The target is the CCR4-Not complex component Not1 C-terminal domain-containing protein.

Target sequence: MHWRYLFLNAIANQLRYPNSHTHYFSCTMLYLFAEANTEAIQEQITRVLLERLIVNRPHPWGLLITFIELIKNPAFKFWNHEFVHCAPEIEKLFQSVAQCCMGQKQAQQVMEGSGAS

Starting minibinder: GSPSEEEKRALAVAVLSLLIRLINSGGGLSSEEIVEELKQNFSEEQISIAFEYIFRAMFRRRRQ

In silico complex, binder last:
């Protein structure tokens, strides 16, 4: 079904140009992530957000705020999803980040992979 | 000139390092406050380069 993708793109376009409804569209995108019954939907939402974050003019601050909330709020468990933690390049990137941050115990709440029960 | 792949990776590490430090801070910063801190440390172009690298790292595994 392609209607979900079109709907997600419409929401993301509203987030690209912040306006009086940006908070509403941000919350809607996060709600859809939380209510998704498959990781395929969660992956689609993540892809839609990230592919628009690479546009550098004008910088899409509404999209960035939404993505940061997605990775920051532990309720979404963003980093625990297979489409995220099974990507070997992402694992290597976060290993480098952990070493750069302080070289200590990994960021438990962000990259909990094999350490989560 | 244009940044190399190694330079892009280093920028992505720097941006993610700042994000993780801010997310884990004891002050409980809002997402808006975190974005403002990113803007104080990186240009718009640098942020775009970093997220392009992150996007490629996350979704490249889907390529044949």
């Amino acid at each position: 079904m392609h209607w979900r993708y079109l709907f997600l793109n419409a929401i993301a376009n509203q987030l690209r140009y912040p306006n009086s409804h940006t908070h509403y569209f941000s919350c809607t995108m996060l709600y859809l992530f939380a209510e998704a019954n498959t990781e395929a939907i969660q992956e689609q939402i993540t892809r839609v957000l990230l592919e628009r974050l690479i546009v550098n003019r004008p910088h899409p601050w509404g999209l960035l705020i939404t993505f940061i909330e997605l990775i920051k709020n532990p309720a979404f468990k963003f980093w625990n999803h297979e489409f995220v933690h099974c990507a070997p390049e992402i694992e290597k990137l976060f290993q480098s980040v952990a070493q750069c941050c302080m070289g200590q115990k990994q960021a438990q709440q962000v990259m909990e992979g094999s350490g989560a029960s | 000139g244009s940044p190399s792949e190694e330079e892009k990776r280093a920028l992505a590490v720097a941006v993610l390092s700042l994000l993780i430090r801010l997310i884990n801070s004891g002050g409980g910063l809002s997402s808006e406050e975190i974005v403002e801190e990113l803007k104080q440390n990186f240009s718009e172009e640098q942020i775009s380069i970093a997220f392009e690298y992150i996007f490629r790292a996350m979704f490249r595994r889907r390529r044949q």

All structures and binding outcomes here are computed predictions, not measurements.

The first candidate is E44D, in the binder's third helix, where the glutamate rests against target H59 and W61. Following the swap, the complex is predicted to be more stable, making this the best design so far. The shorter aspartate keeps the charge but only grazes target P58 and H59, while binder V35 picks up target I68. The helices may settle better around a smaller side chain.

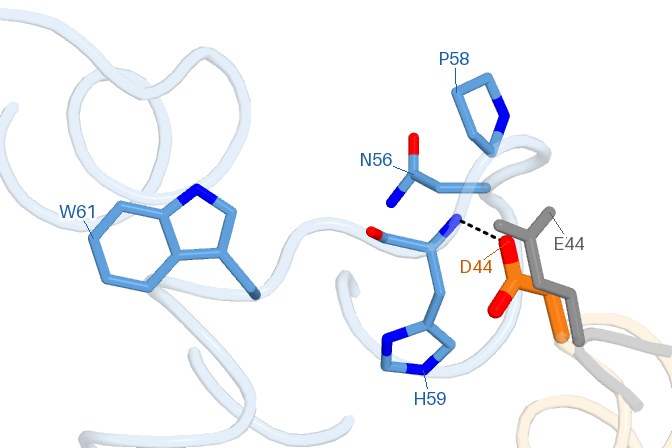
E44D near target N56, P58, H59 and W61, with the old side chain gray, the new one orange and target residues blue. Throughout, dashed lines are the polar contacts of just the one model drawn; only those that persist from model to model count as bonds in the text.

R21E/D44E reverses the charge of a first-helix residue with no steady target contact and lengthens the aspartate beside target P58 and H59. The pair leaves the modelled hold looser and is dropped. Neither glutamate finds a steady partner, the binder shifts, and its R9 loses a hydrogen bond to target S96. Undoing E44D plausibly contributes.

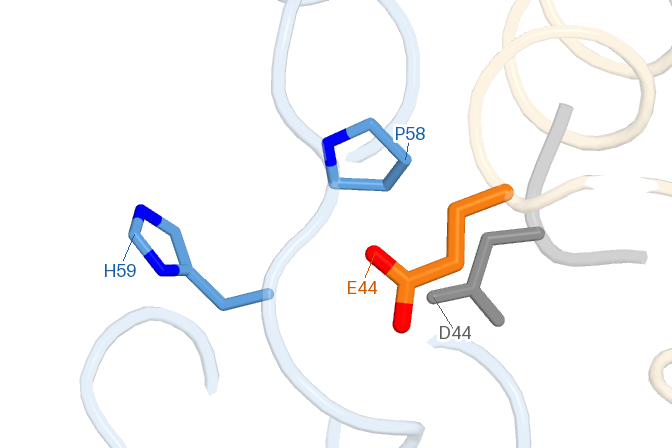
D44E beside target P58 and H59.

L29V/F59M changes a loop leucine that brushes target K72 and a third-helix phenylalanine lying against target E43, T46 and R47. With these swaps, the binder is predicted to bind far more loosely, so neither stays. Binder V29 makes a backbone hydrogen bond to target K72, but M59 loses target T46. A flexible chain may substitute poorly for a flat ring, though either swap could be responsible.

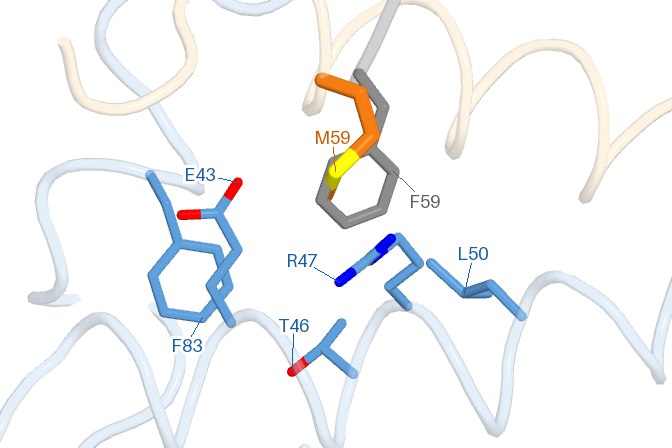
F59M among target E43, T46, R47, L50 and F83.

R21Y/M58E replaces the unengaged arginine and a third-helix methionine touching target L50, F78, F83, V84 and I90. The forecast is little change in affinity, and the best design so far stands. The binder shifts, and its E58 forms a salt bridge with target R47 while approaching the like-charged E43. The bridge may offset the lost hydrophobic packing.

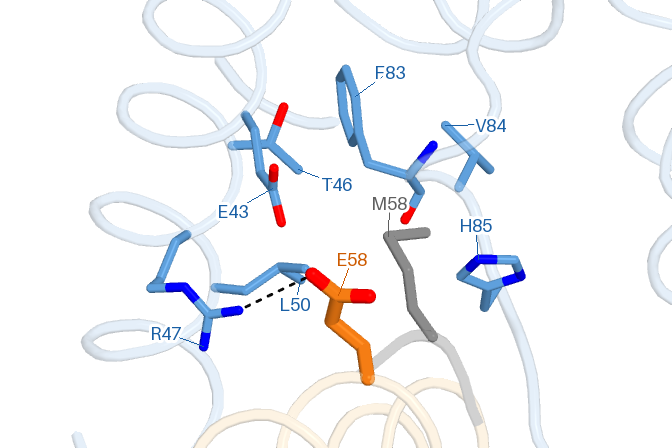
M58E near target E43, R47, L50, F83 and V84.

I23V/F59N/R62M alters a first-helix contact with target I71 and K72, the ring against target E43, T46 and R47, and a loop arginine without a steady partner. The computed complex is far less stable, and the candidate is discarded. No reliable binding arrangement emerges, so contacts cannot explain the result. Trading the ring for a small polar amide is one suspect.

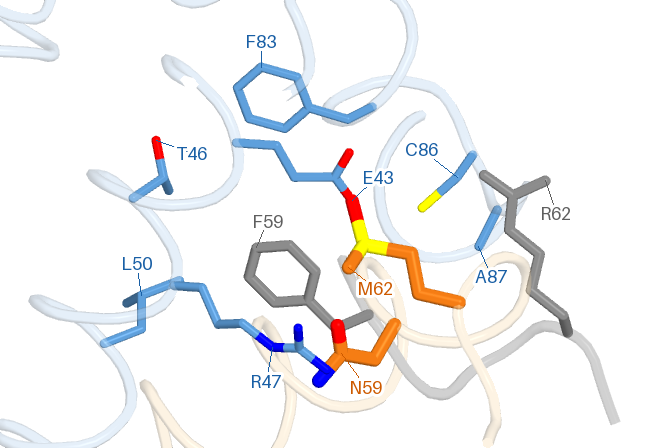
F59N and R62M with target E43, T46, R47, F83 and A87.

S17T/E32R/S48I makes a swap in each helix. Binder S17 skims target V97, C100 and C101, E32 touches target I65, and S48 meets target I54. Together the swaps tighten the predicted hold and are carried forward. T17 now sits against target C100 and C101, while R32 and I48 keep their positions' partners. Isoleucine plausibly suits the hydrophobic target I54 better than serine does, but its effect is not isolated.

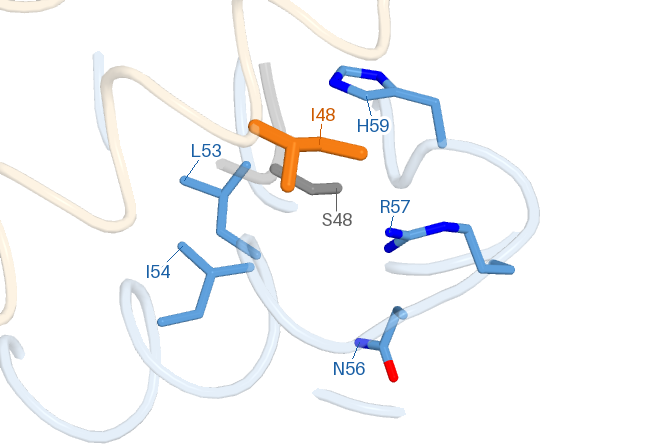
S48I beside target L53, I54, N56, R57 and H59.

E5R/L19I changes two first-helix residues: E5 has no steady contact, and L19 leans on target I68. With this pair, the binder is expected to bind more tightly, and it becomes the best design so far. R5 remains unengaged and I19 still meets target I68, so the contacts do not explain the gain. Side-chain shape or overall charge could matter.

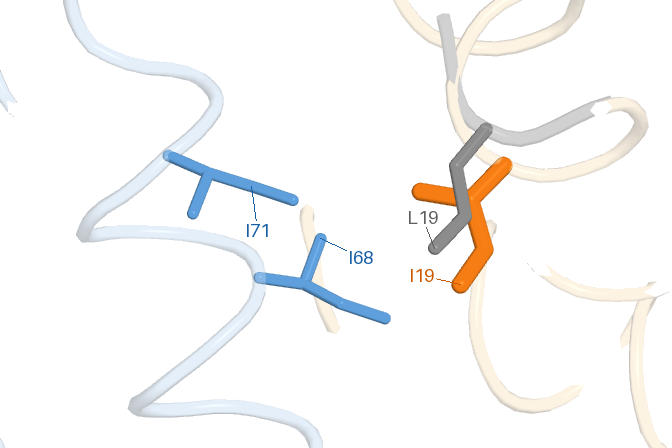
L19I next to target I68 and I71.

T17S removes a methyl group from the residue against target C100 and C101. Predicted affinity is about the same, and threonine stays. The serine touches that patch only lightly, and binder R21 loses its hydrogen bond to the backbone of target C100. These contacts appear dispensable, suggesting that E32R or S48I supplied the earlier gain.

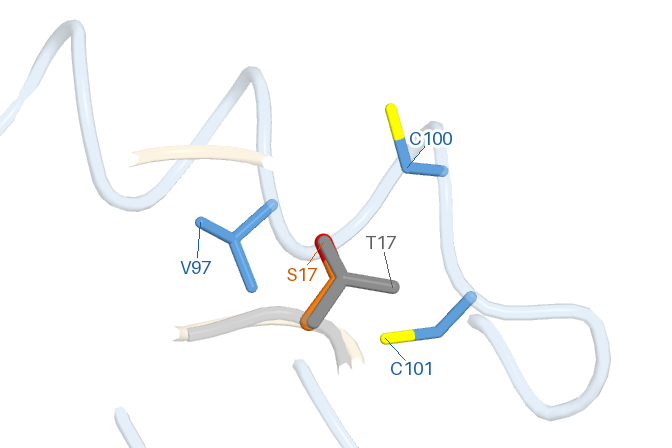
T17S beside target V97, C100 and C101.

I19F/R32Y/F51L changes the binder's contacts with target I68 and I65, plus a third-helix ring nestled among target L50, L53, L64 and F67. Following these swaps, the modelled complex is much less stable, and none is kept. F19 additionally reaches target I71, V97 and C101, and Y32 adds target W61, but L51 loses target L50 and L64. An underfilled hydrophobic patch may be the cost, or the new rings may crowd the interface.

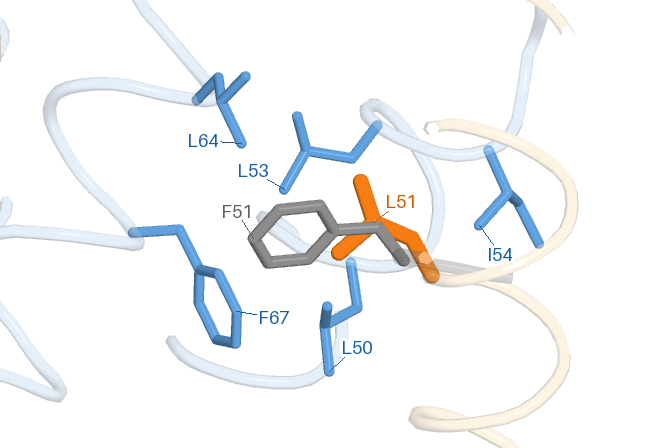
F51L among target L50, L53, I54, L64 and F67.

F51W alone enlarges that same ring among target L50, L53, L64 and F67. It leaves the predicted grip looser, so phenylalanine remains. The tryptophan gains target I68 but gives up L50. Both replacements at this position lose target L50, which suggests that fit matters more than sheer hydrophobic bulk.

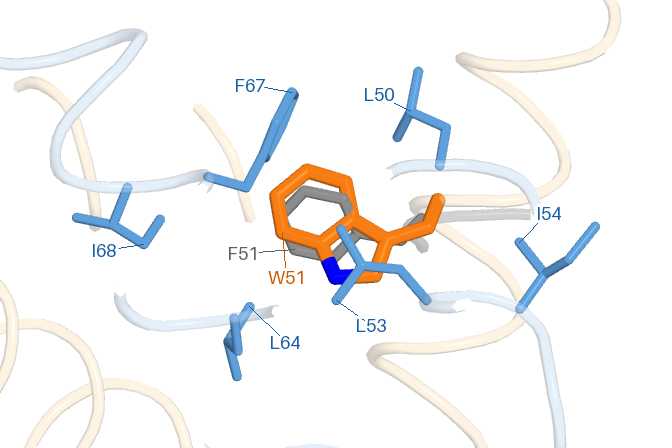
F51W among target L50, L53, L64, F67 and I68.

D44S/F59L replaces an aspartate now grazing target W61 and the ring on target E43, T46 and R47. This binder is predicted to bind much more loosely and is set aside. S44 still grazes target W61, whereas L59 retains only target R47. The lost ring is the likelier cause, since its broad face can cover the carbon portions of those polar side chains.

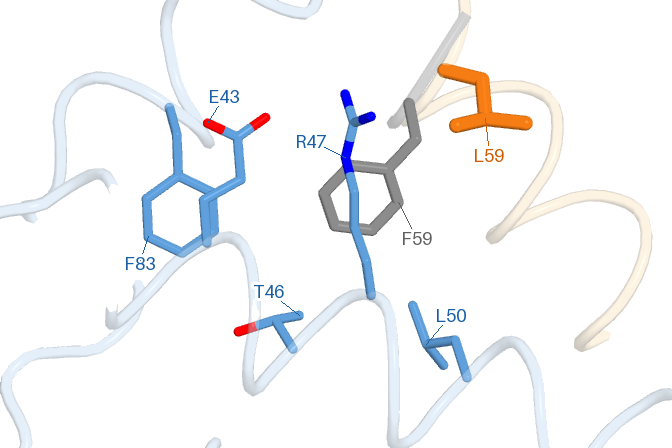
F59L with target E43, T46, R47, L50 and F83.

R61E flips the charge of a binder loop residue that has no lasting target contact. The prediction points to essentially unchanged affinity, and the swap is not adopted. The glutamate finds no partner either, probably explaining why charge matters little here.

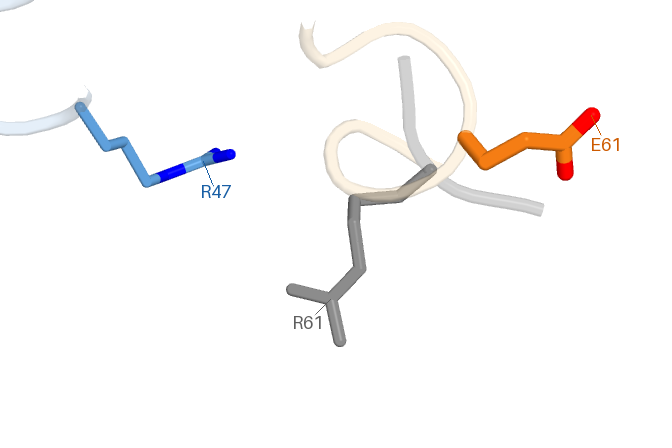
R61E shown with target R47.

T17S/D44E/I48S restores three starting residues. Beforehand, T17 touches target C100 and C101, D44 brushes target W61, and I48 rests on target I54 and R57. The computed complex is less stable, so the best design so far is unchanged. S17 makes only slight contact, E44 returns to target H59 and W61, and S48 hydrogen-bonds to the backbone of target I54. Since T17S alone is neutral, the loss probably comes from position 44, 48 or both.

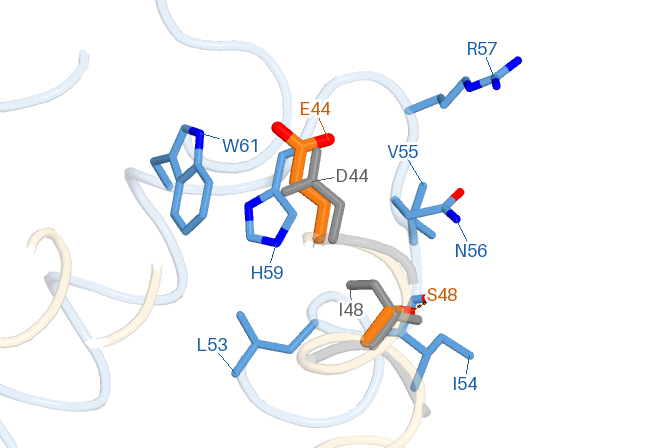
I48S and D44E near target I54, R57, H59 and W61.

T17E/F55D puts acids in place of the threonine on target C100 and C101 and a third-helix ring spanning target R47, L50, E51 and I54. The pair loosens the modelled hold and is dropped. E17 just reaches target L93, D55 keeps only target L50, and the binder shifts, losing its R9 hydrogen bonds. Negative charge likely suits neither the cysteine patch nor a partly hydrophobic surface bordering target E51.

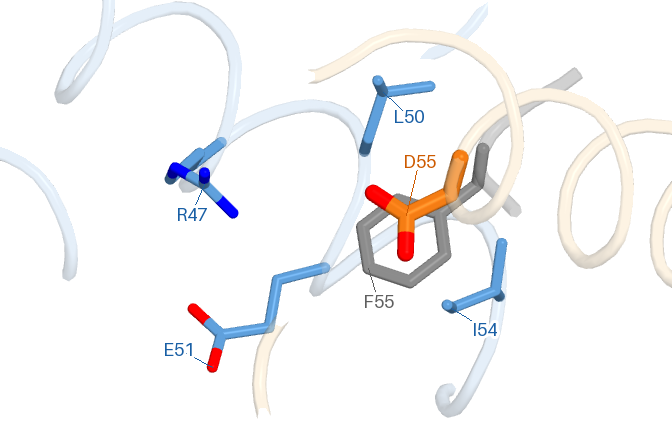
F55D beside target R47, L50, E51 and I54.

I20F/I34W enlarges a first-helix isoleucine on target C101 and M111 and a second-helix one on target I68 and K72. With both in place, predicted binding is far weaker, and the isoleucines stay. F20 moves to target W79 and V97, while W34 keeps the same partners. Binder S31 loses its contact with target I68 and its hydrogen bond to the backbone of target E69, hinting that the added bulk displaces neighbors.

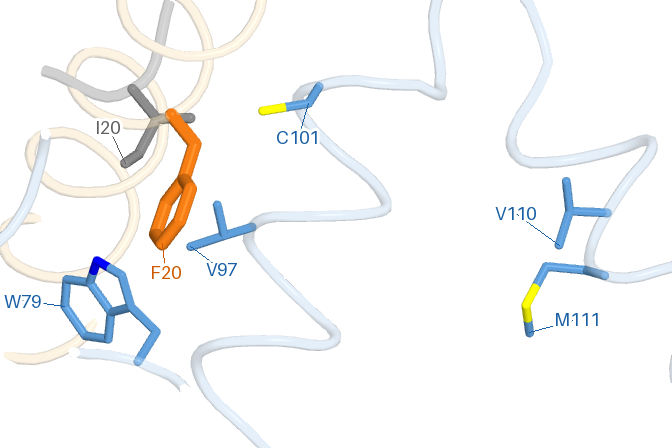
I20F among target W79, V97, C101, V110 and M111.

R32W/F55S/A57S changes the arginine on target I65, the ring across target R47, L50, E51 and I54, and a third-helix alanine against target E89 and I90. The forecast is a loss of affinity, and the candidate is not kept. W32 and S57 preserve their positions' contacts, but S55 scarcely reaches the target. The missing ring is again a plausible cause.

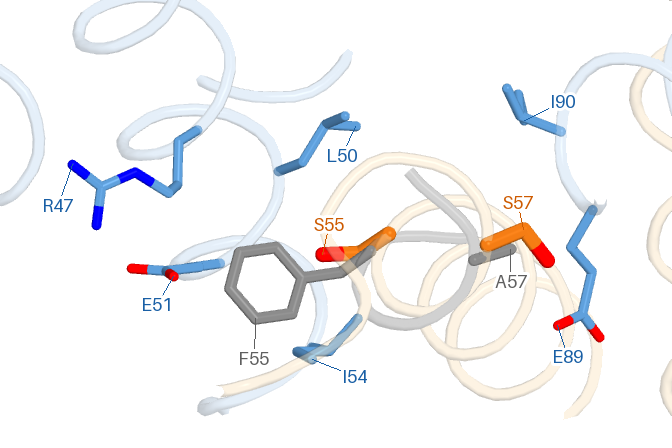
F55S and A57S with target R47, L50, E51, I54, E89 and I90.

The best design overall carries E5R/S17T/L19I/E32R/E44D/S48I. It has a confidently modelled interface and is predicted to bind far better than the start.

Final sequence: GSPSREEKRALAVAVLTLIIRLINSGGGLSSREIVEELKQNFSDEQIIIAFEYIFRAMFRRRRQ

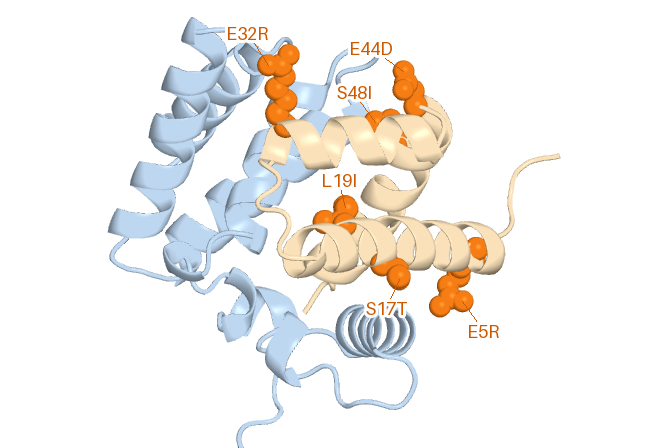
The final complex, with the target pale blue, the binder pale orange and side chains that differ from the start as orange spheres.

Against this target, the predictions favor phenylalanines along the binder's third helix: F51 among target L50, L53, L64 and F67, F55 across target R47, L50, E51 and I54, and F59 against target E43, T46 and R47. Every candidate replacing one fares worse, though only F51 is tested alone. On the same helix, the predictions prefer aspartate to glutamate at 44 and probably a hydrophobic residue at 48, facing target I54.

Elsewhere, they favor medium-sized aliphatic side chains, with binder I19 and I34 on target I68 and binder I20 on target C101 and M111. Binder R9 and S31 add hydrogen bonds to target S96 and E69, respectively, although neither is tested directly. Binder position 17 accepts serine or threonine, and 61 accepts either charge. The changes to avoid are shrinking the three phenylalanines or making them polar, enlarging F51 and, less certainly, putting bulky rings at 19, 20 or 34.